# Reading a nanobody interface on a DNA mismatch repair protein

The target is a DNA mismatch repair protein from Microbacteriaceae, or possibly one domain of it: MSAIATNATRTREPFPDVVPGLQISPAAPGLWRVTRPQGAVLGHIEQRGVGAELRFGAKRLVAGGIRSIELGEFWSSRDAAEVFR

The starting binder is a nanobody (VHH): QVQLVESGGGLVQAGASLRLSCAASGSVLSGGSYLLGWYRQAPGKQRELVAAIFARNGRTNYADSVKGRFTISRDRAKNMVYLQMNSLKPEDTAVYYCNFVRVTDDDATVSWGQGTQVTVSS

The site spans target strands carrying Arg60, Leu71 and Phe74, a helical stretch including Asp79, Glu82 and Val83, and loop residues such as Trp75 and Arg85. The binder's CDR2 lies along the helix, CDR3 reaches Arg60 and Leu71, and CDR1 and the framework meet the region around Phe74. Numbering is sequential along each chain, with no antibody scheme applied.

All structures here are models, so every effect on binding is a prediction, not a measurement. Each variant is compared with the parent, the best design up to that point.

## CDR3 on the strands, CDR2 on the helix

Q: If V101F were the only difference from the parent, would predicted binding remain the same?

A: No, it would decrease. The binder's Val101, in CDR3, rests against the target's Leu71. With phenylalanine there, the complex cannot be modeled with confidence. The ring is still hydrophobic, but it may be too bulky for the space.

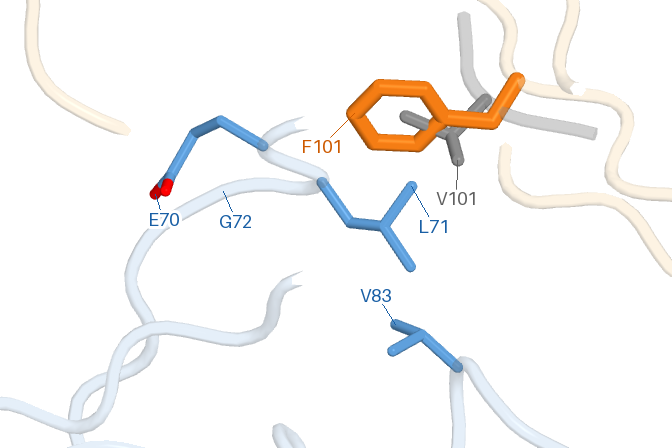
V101F near the target's Leu71 and Val83, with the old side chain gray, the new one orange and target residues blue. These views use one predicted model apiece and draw its polar contacts as dashes; the description keeps to bonds found in a majority of the models.

Q: Does D107S improve predicted recognition of the target?

A: Yes, greatly, and this variant becomes the parent. Asp107 in CDR3 only grazes the target's Arg60, Val62 and Ile69, whereas Ser107 makes a backbone hydrogen bond to Arg60. A carboxylate is costly to shield from water without a well-placed partner, so a small, neutral residue may let the loop settle closer.

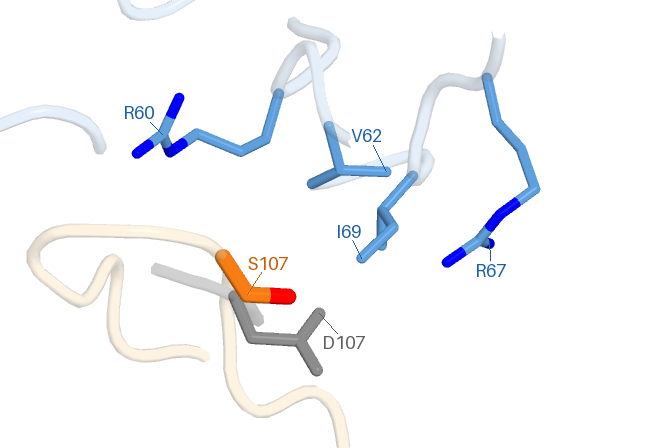
D107S beside the target's Arg60, Val62, Arg67 and Ile69.

Q: Could F54I cost the binder some of its predicted grip?

A: Yes, the grip loosens sharply. Phe54 in CDR2 lies against the target's Asp79, Glu82 and Val83, and the isoleucine variant finds no reliable placement. A flat ring can cover a stretch of helix that a shorter, branched side chain probably cannot.

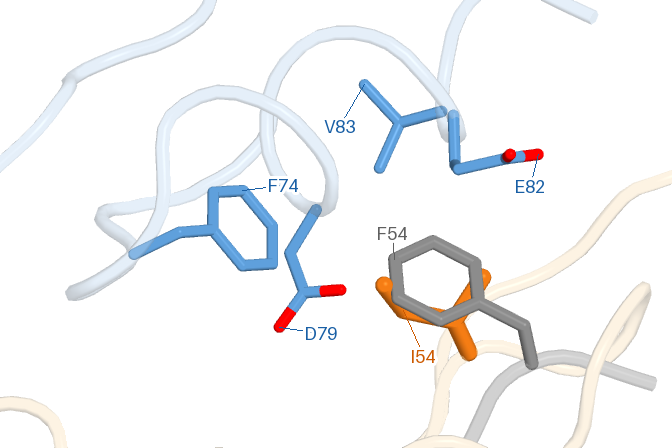
F54I facing the target's Phe74, Asp79, Glu82 and Val83.

Q: Would predicted binding hold steady with S107E alone?

A: No, it would fall a long way. Glu107 only brushes the target's Arg60, and the backbone hydrogen bond made by Ser107 is gone. An acid near an arginine looks attractive, but neither aspartate nor glutamate forms a salt bridge from this position.

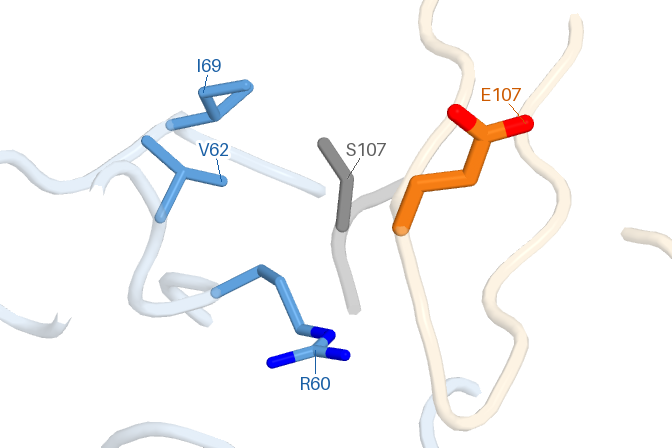
S107E with the target's Arg60, Val62 and Ile69.

Q: Do F54Y and R56A together improve modeled recognition?

A: No, recognition becomes much worse. In CDR2, Phe54 gains a hydroxyl where it meets the helix, while Arg56 loses a side chain that lies against the target's Arg85 despite their shared charge. The resulting pose is uncertain. Either substitution could be responsible, or both.

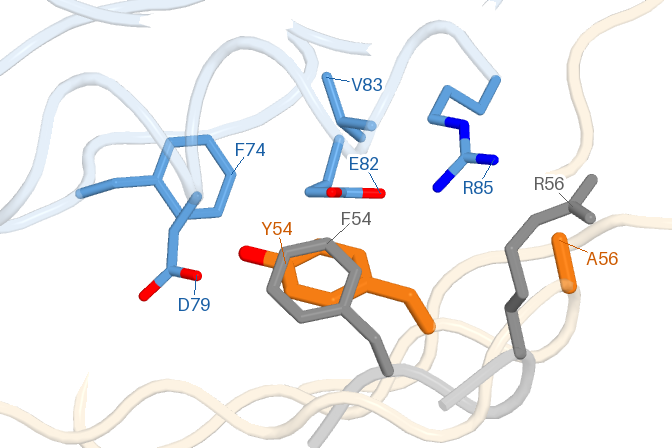
F54Y and R56A with the target's Phe74, Asp79, Glu82, Val83 and Arg85.

Q: Could V101I weaken the binder's expected hold?

A: Yes, severely. In this parent, Val101 touches both Leu71 and Val83 of the target. Isoleucine adds just one carbon, yet no dependable complex emerges. Together with the phenylalanine result, this suggests a snug fit with little room to grow.

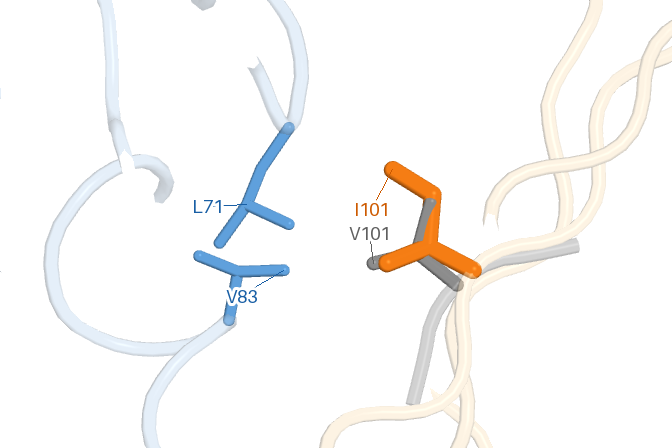
V101I next to the target's Leu71 and Val83.

## The CDR1 side of the interface

Q: If L35A were the only change, would predicted binding stay the same?

A: No, it would increase, and the substitution joins the parent. Leu35 in CDR1 leans on the target's Phe74 and Val83, while Ala35 has no lasting contact. Elsewhere, the binder's Asp105 now meets the target's Arg36, Val101 leaves Val83, and Ser107 loses its backbone bond to Arg60. Trimming the leucine may let the binder seat itself differently, so a hydrophobic contact is not automatically worth keeping.

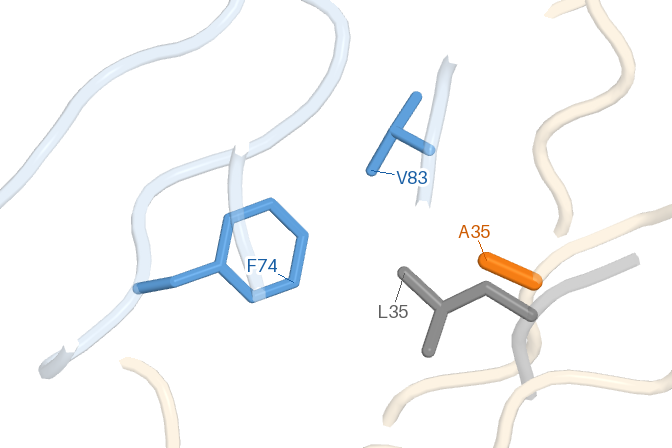
L35A opposite the target's Phe74 and Val83.

Q: Does G31S give better predicted recognition?

A: No, recognition is essentially unaffected, and the parent keeps Gly31. Neither residue at this CDR1 position stays in touch with the target, so the added hydroxyl has no evident partner there.

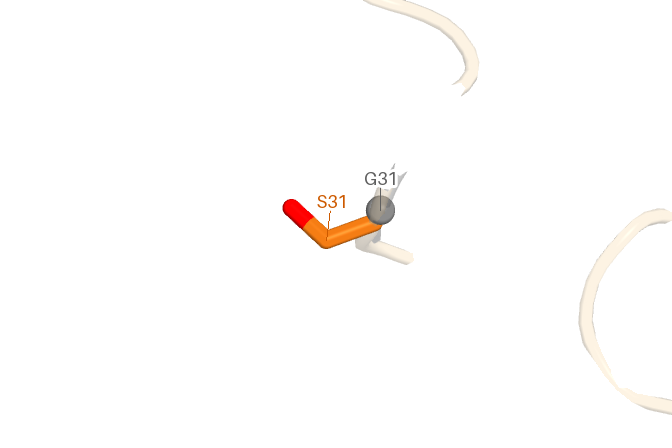
G31S, with no target residue near enough to draw.

## Around the target's helix and Arg60

Q: Could R59Y with D106G cost the binder some of its modeled grip?

A: Yes, a great deal of it. Arg59 in CDR2 forms a salt bridge with the target's Asp79, though it also sits near the like-charged Arg78. Asp106 in CDR3 only skims the target's Arg60. With both replaced, the binder has no convincing pose. Losing the salt bridge is a plausible cause, but glycine could also loosen CDR3, and this variant cannot separate the two.

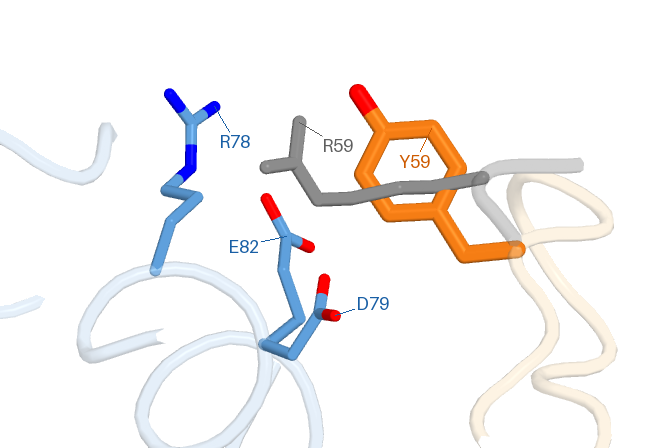
R59Y near the target's Arg78, Asp79 and Glu82.

Q: With T104V as the sole difference, would computed binding be unchanged?

A: No, it would drop steeply. Position 104 in CDR3 bonds to the target's Arg60 through its backbone, and valine keeps that bond. The binder's Val101 regains Val83 and Val103 reaches Arg60, while Asp105 no longer rests on Arg36. These shifts do not readily explain so large a loss. Threonine's hydroxyl may help shape the loop or keep it solvated.

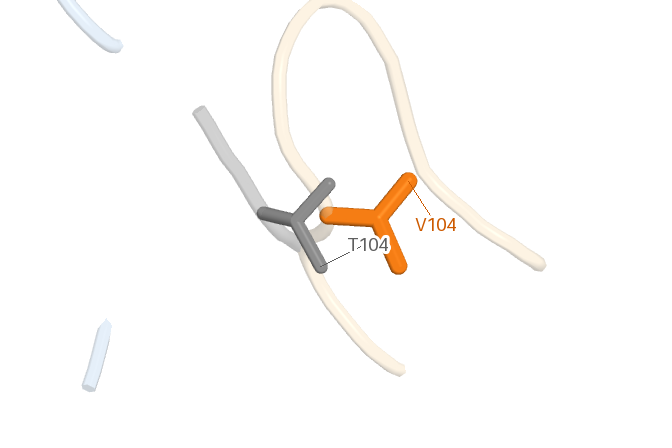
T104V, with no target residue close enough to show.

Q: Does F54K improve the binder's expected recognition of the target?

A: No, it worsens markedly. The binder's Phe54 now contacts the target's Phe74 as well as Asp79, Glu82 and Val83. Lysine might seem a match for the two acids, but it yields no trustworthy pose. Covering this surface appears to matter more than complementing its charge.

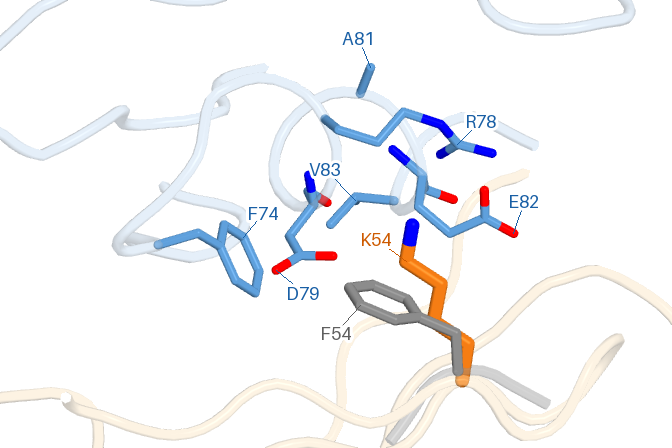
F54K laid onto the parent's pose, among the target's Phe74, Arg78, Asp79, Ala81, Glu82 and Val83.

## From Arg85 to the strands and helix

Q: Could S33G loosen the predicted grip?

A: No, the grip stays about as before, and the parent is unchanged. Ser33 in CDR1 hydrogen bonds to the backbone of the target's Arg85, which glycine hardly reaches. Framework hydrogen bonds from Tyr39 to the target's Glu73 and from Leu49 to Trp75 also disappear. Meanwhile, the binder's Asn61 picks up Trp75 and Val103 picks up Phe84, so gains and losses may cancel.

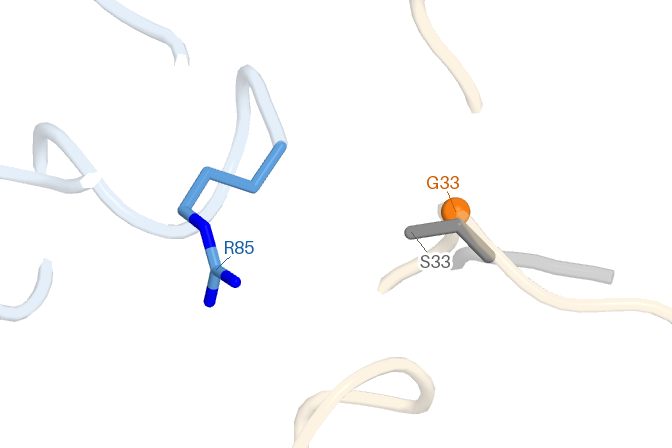
S33G beside the target's Arg85.

Q: Would predicted binding stay level if V103P were the only substitution?

A: No, it would decrease greatly. Val103 in CDR3 sits against the target's Leu71, and the proline variant cannot be placed reliably. Proline restricts the backbone and removes an amide hydrogen, which could distort the neighboring stretch that bonds to Arg60.

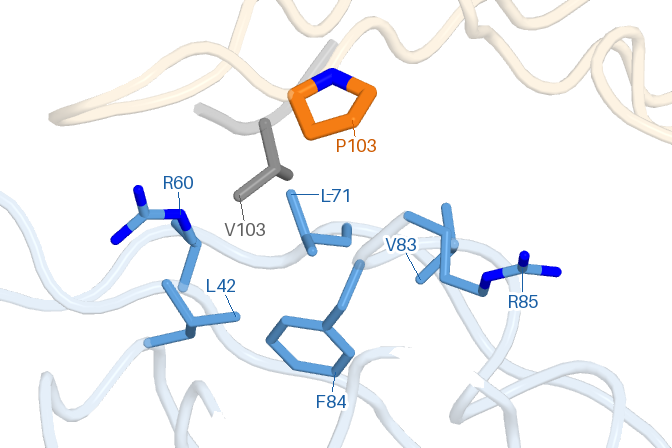
V103P among the target's Leu42, Arg60, Leu71, Val83, Phe84 and Arg85.

Q: Does F54M bring better modeled recognition?

A: No, recognition is far poorer. Methionine is large and hydrophobic, yet putting it in place of the ring that spans the target's Phe74 and helix leaves the pose unresolved. As with isoleucine and lysine, the likely shortfall is a rigid, flat face.

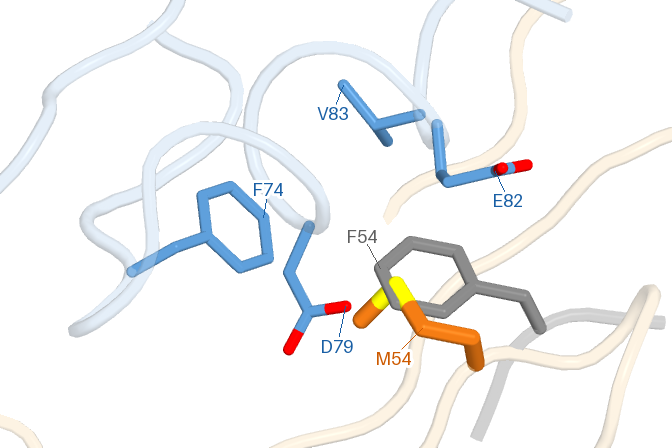
F54M against the target's Phe74, Asp79, Glu82 and Val83.

Q: Could S107G cost the binder some of its expected hold?

A: Yes, the hold weakens. In this parent, Ser107 is only in passing contact with the target's Arg60, and so is glycine. The framework bonds from Tyr39 and Leu49 vanish, but they also vanish with S33G at no clear cost. The contacts leave this result unexplained, though glycine may make CDR3 too flexible.

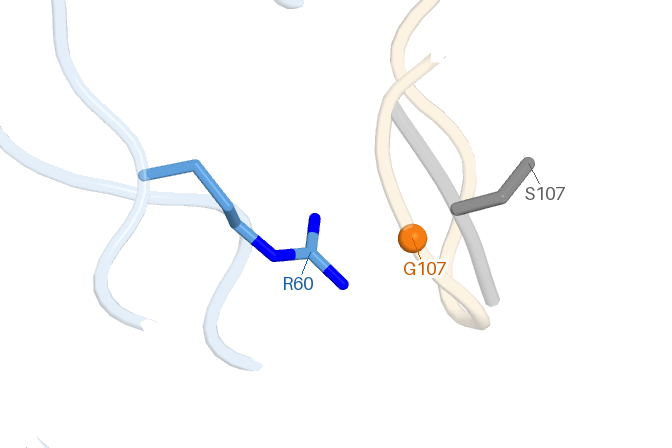
S107G near the target's Arg60.

Q: If D105G were the only difference, would predicted binding be preserved?

A: No, it would decrease. Asp105 in CDR3 lies against the target's Arg36 and forms a salt bridge with it. Glycine keeps only the backbone bond to Arg60. The binder's Val101 recovers Val83 and Ser107 recovers its bond to Arg60, but these apparently do not make up for the lost charge pair.

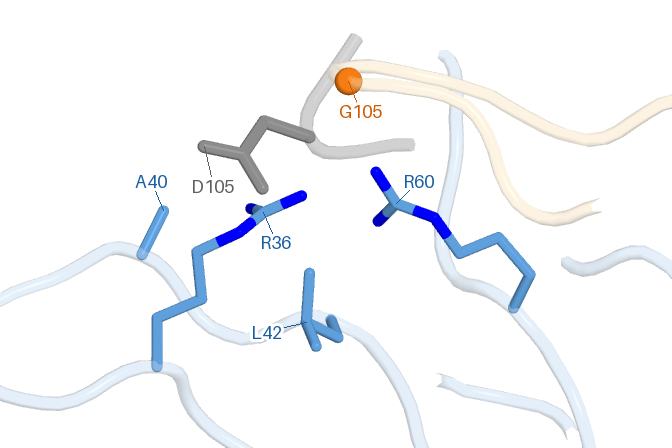
D105G with the target's Arg36, Ala40, Leu42 and Arg60.

## The target's aromatic patch and strand surface

Q: Do S33G and N61I together improve predicted recognition?

A: Yes, recognition improves, and both pass into the parent. In CDR2, Asn61 touches and hydrogen bonds to the target's Asp79. Ile61 gives up the bond but keeps the contact and extends to Phe74 and Trp75, a good match for a hydrophobic side chain. The binder's Asn57 also settles against Glu82, while Phe54 leaves Val83.

As before, Gly33 loses the bond to Arg85, and the framework bonds from Tyr39 and Leu49 go too. Since S33G alone is about neutral on the same parent, N61I probably drives the gain, although it is not tested by itself.

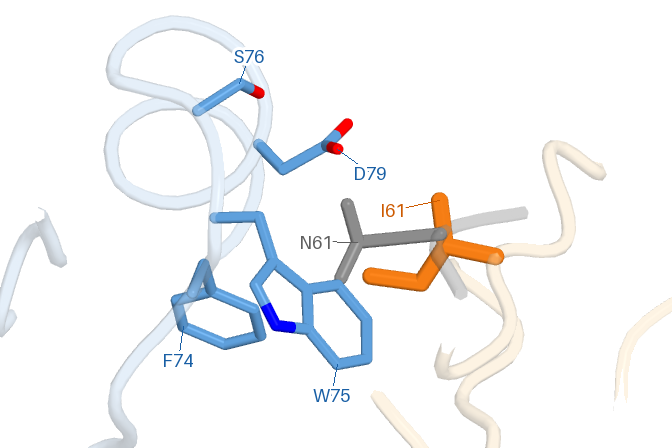
N61I beside the target's Phe74, Trp75, Ser76 and Asp79.

Q: Could A108I cost the binder some of its computed grip?

A: Yes, the grip loosens drastically. Ala108 in CDR3 tucks against the target's Arg60, and with isoleucine no credible pose is found. The branched side chain probably crowds a spot suited to a methyl group.

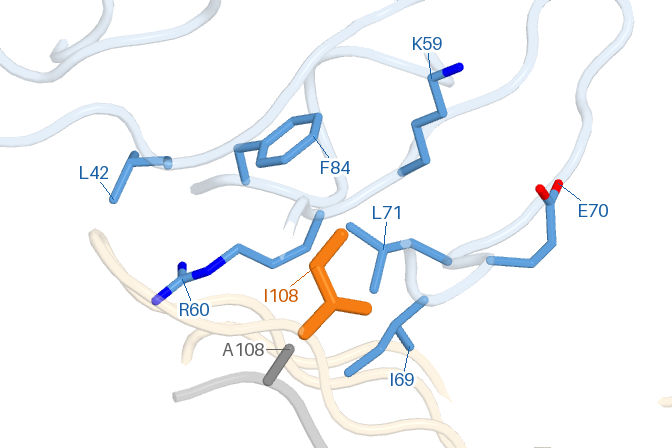
A108I laid onto the parent's pose, near the target's Leu42, Lys59, Arg60, Ile69, Glu70, Leu71 and Phe84.

## The whole interface

The best design carries S33G, L35A, N61I and D107S. Its interface is modeled with confidence, and it is predicted to bind far better than the starting nanobody.

Its sequence is: QVQLVESGGGLVQAGASLRLSCAASGSVLSGGGYALGWYRQAPGKQRELVAAIFARNGRTIYADSVKGRFTISRDRAKNMVYLQMNSLKPEDTAVYYCNFVRVTDDSATVSWGQGTQVTVSS

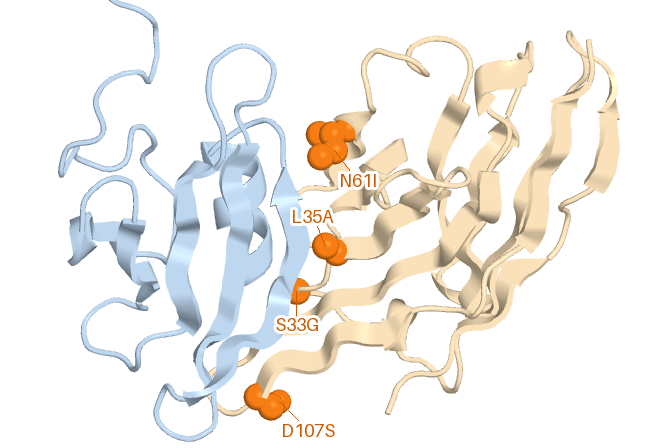
The final complex, with the target pale blue, the binder pale orange and side chains that differ from the start as orange spheres.

Along the target's helix and aromatic patch, the predictions favor phenylalanine at binder position 54 and, probably, a hydrophobic residue such as isoleucine at 61, with framework residues Leu49 and Ala63 also meeting Trp75. Arg59 pairs with the target's Asp79, Asn57 bonds to Glu82 and Arg56 meets Arg85, although none of these three is tested alone. Nearby, alanine is preferred to leucine at 35, while 31 and 33 accept either glycine or serine.

In CDR3, the predictions favor compact valines at 101 and 103 against the target's Leu71, threonine at 104, aspartate at 105 to pair with Arg36, serine at 107 and alanine at 108. The backbone at 104 and 105 holds Arg60. They disfavor extra bulk at 101 or 108, proline at 103, valine at 104, glycine at 105 or 107, an acid at 107, and trading the ring at 54 for a branched or flexible chain.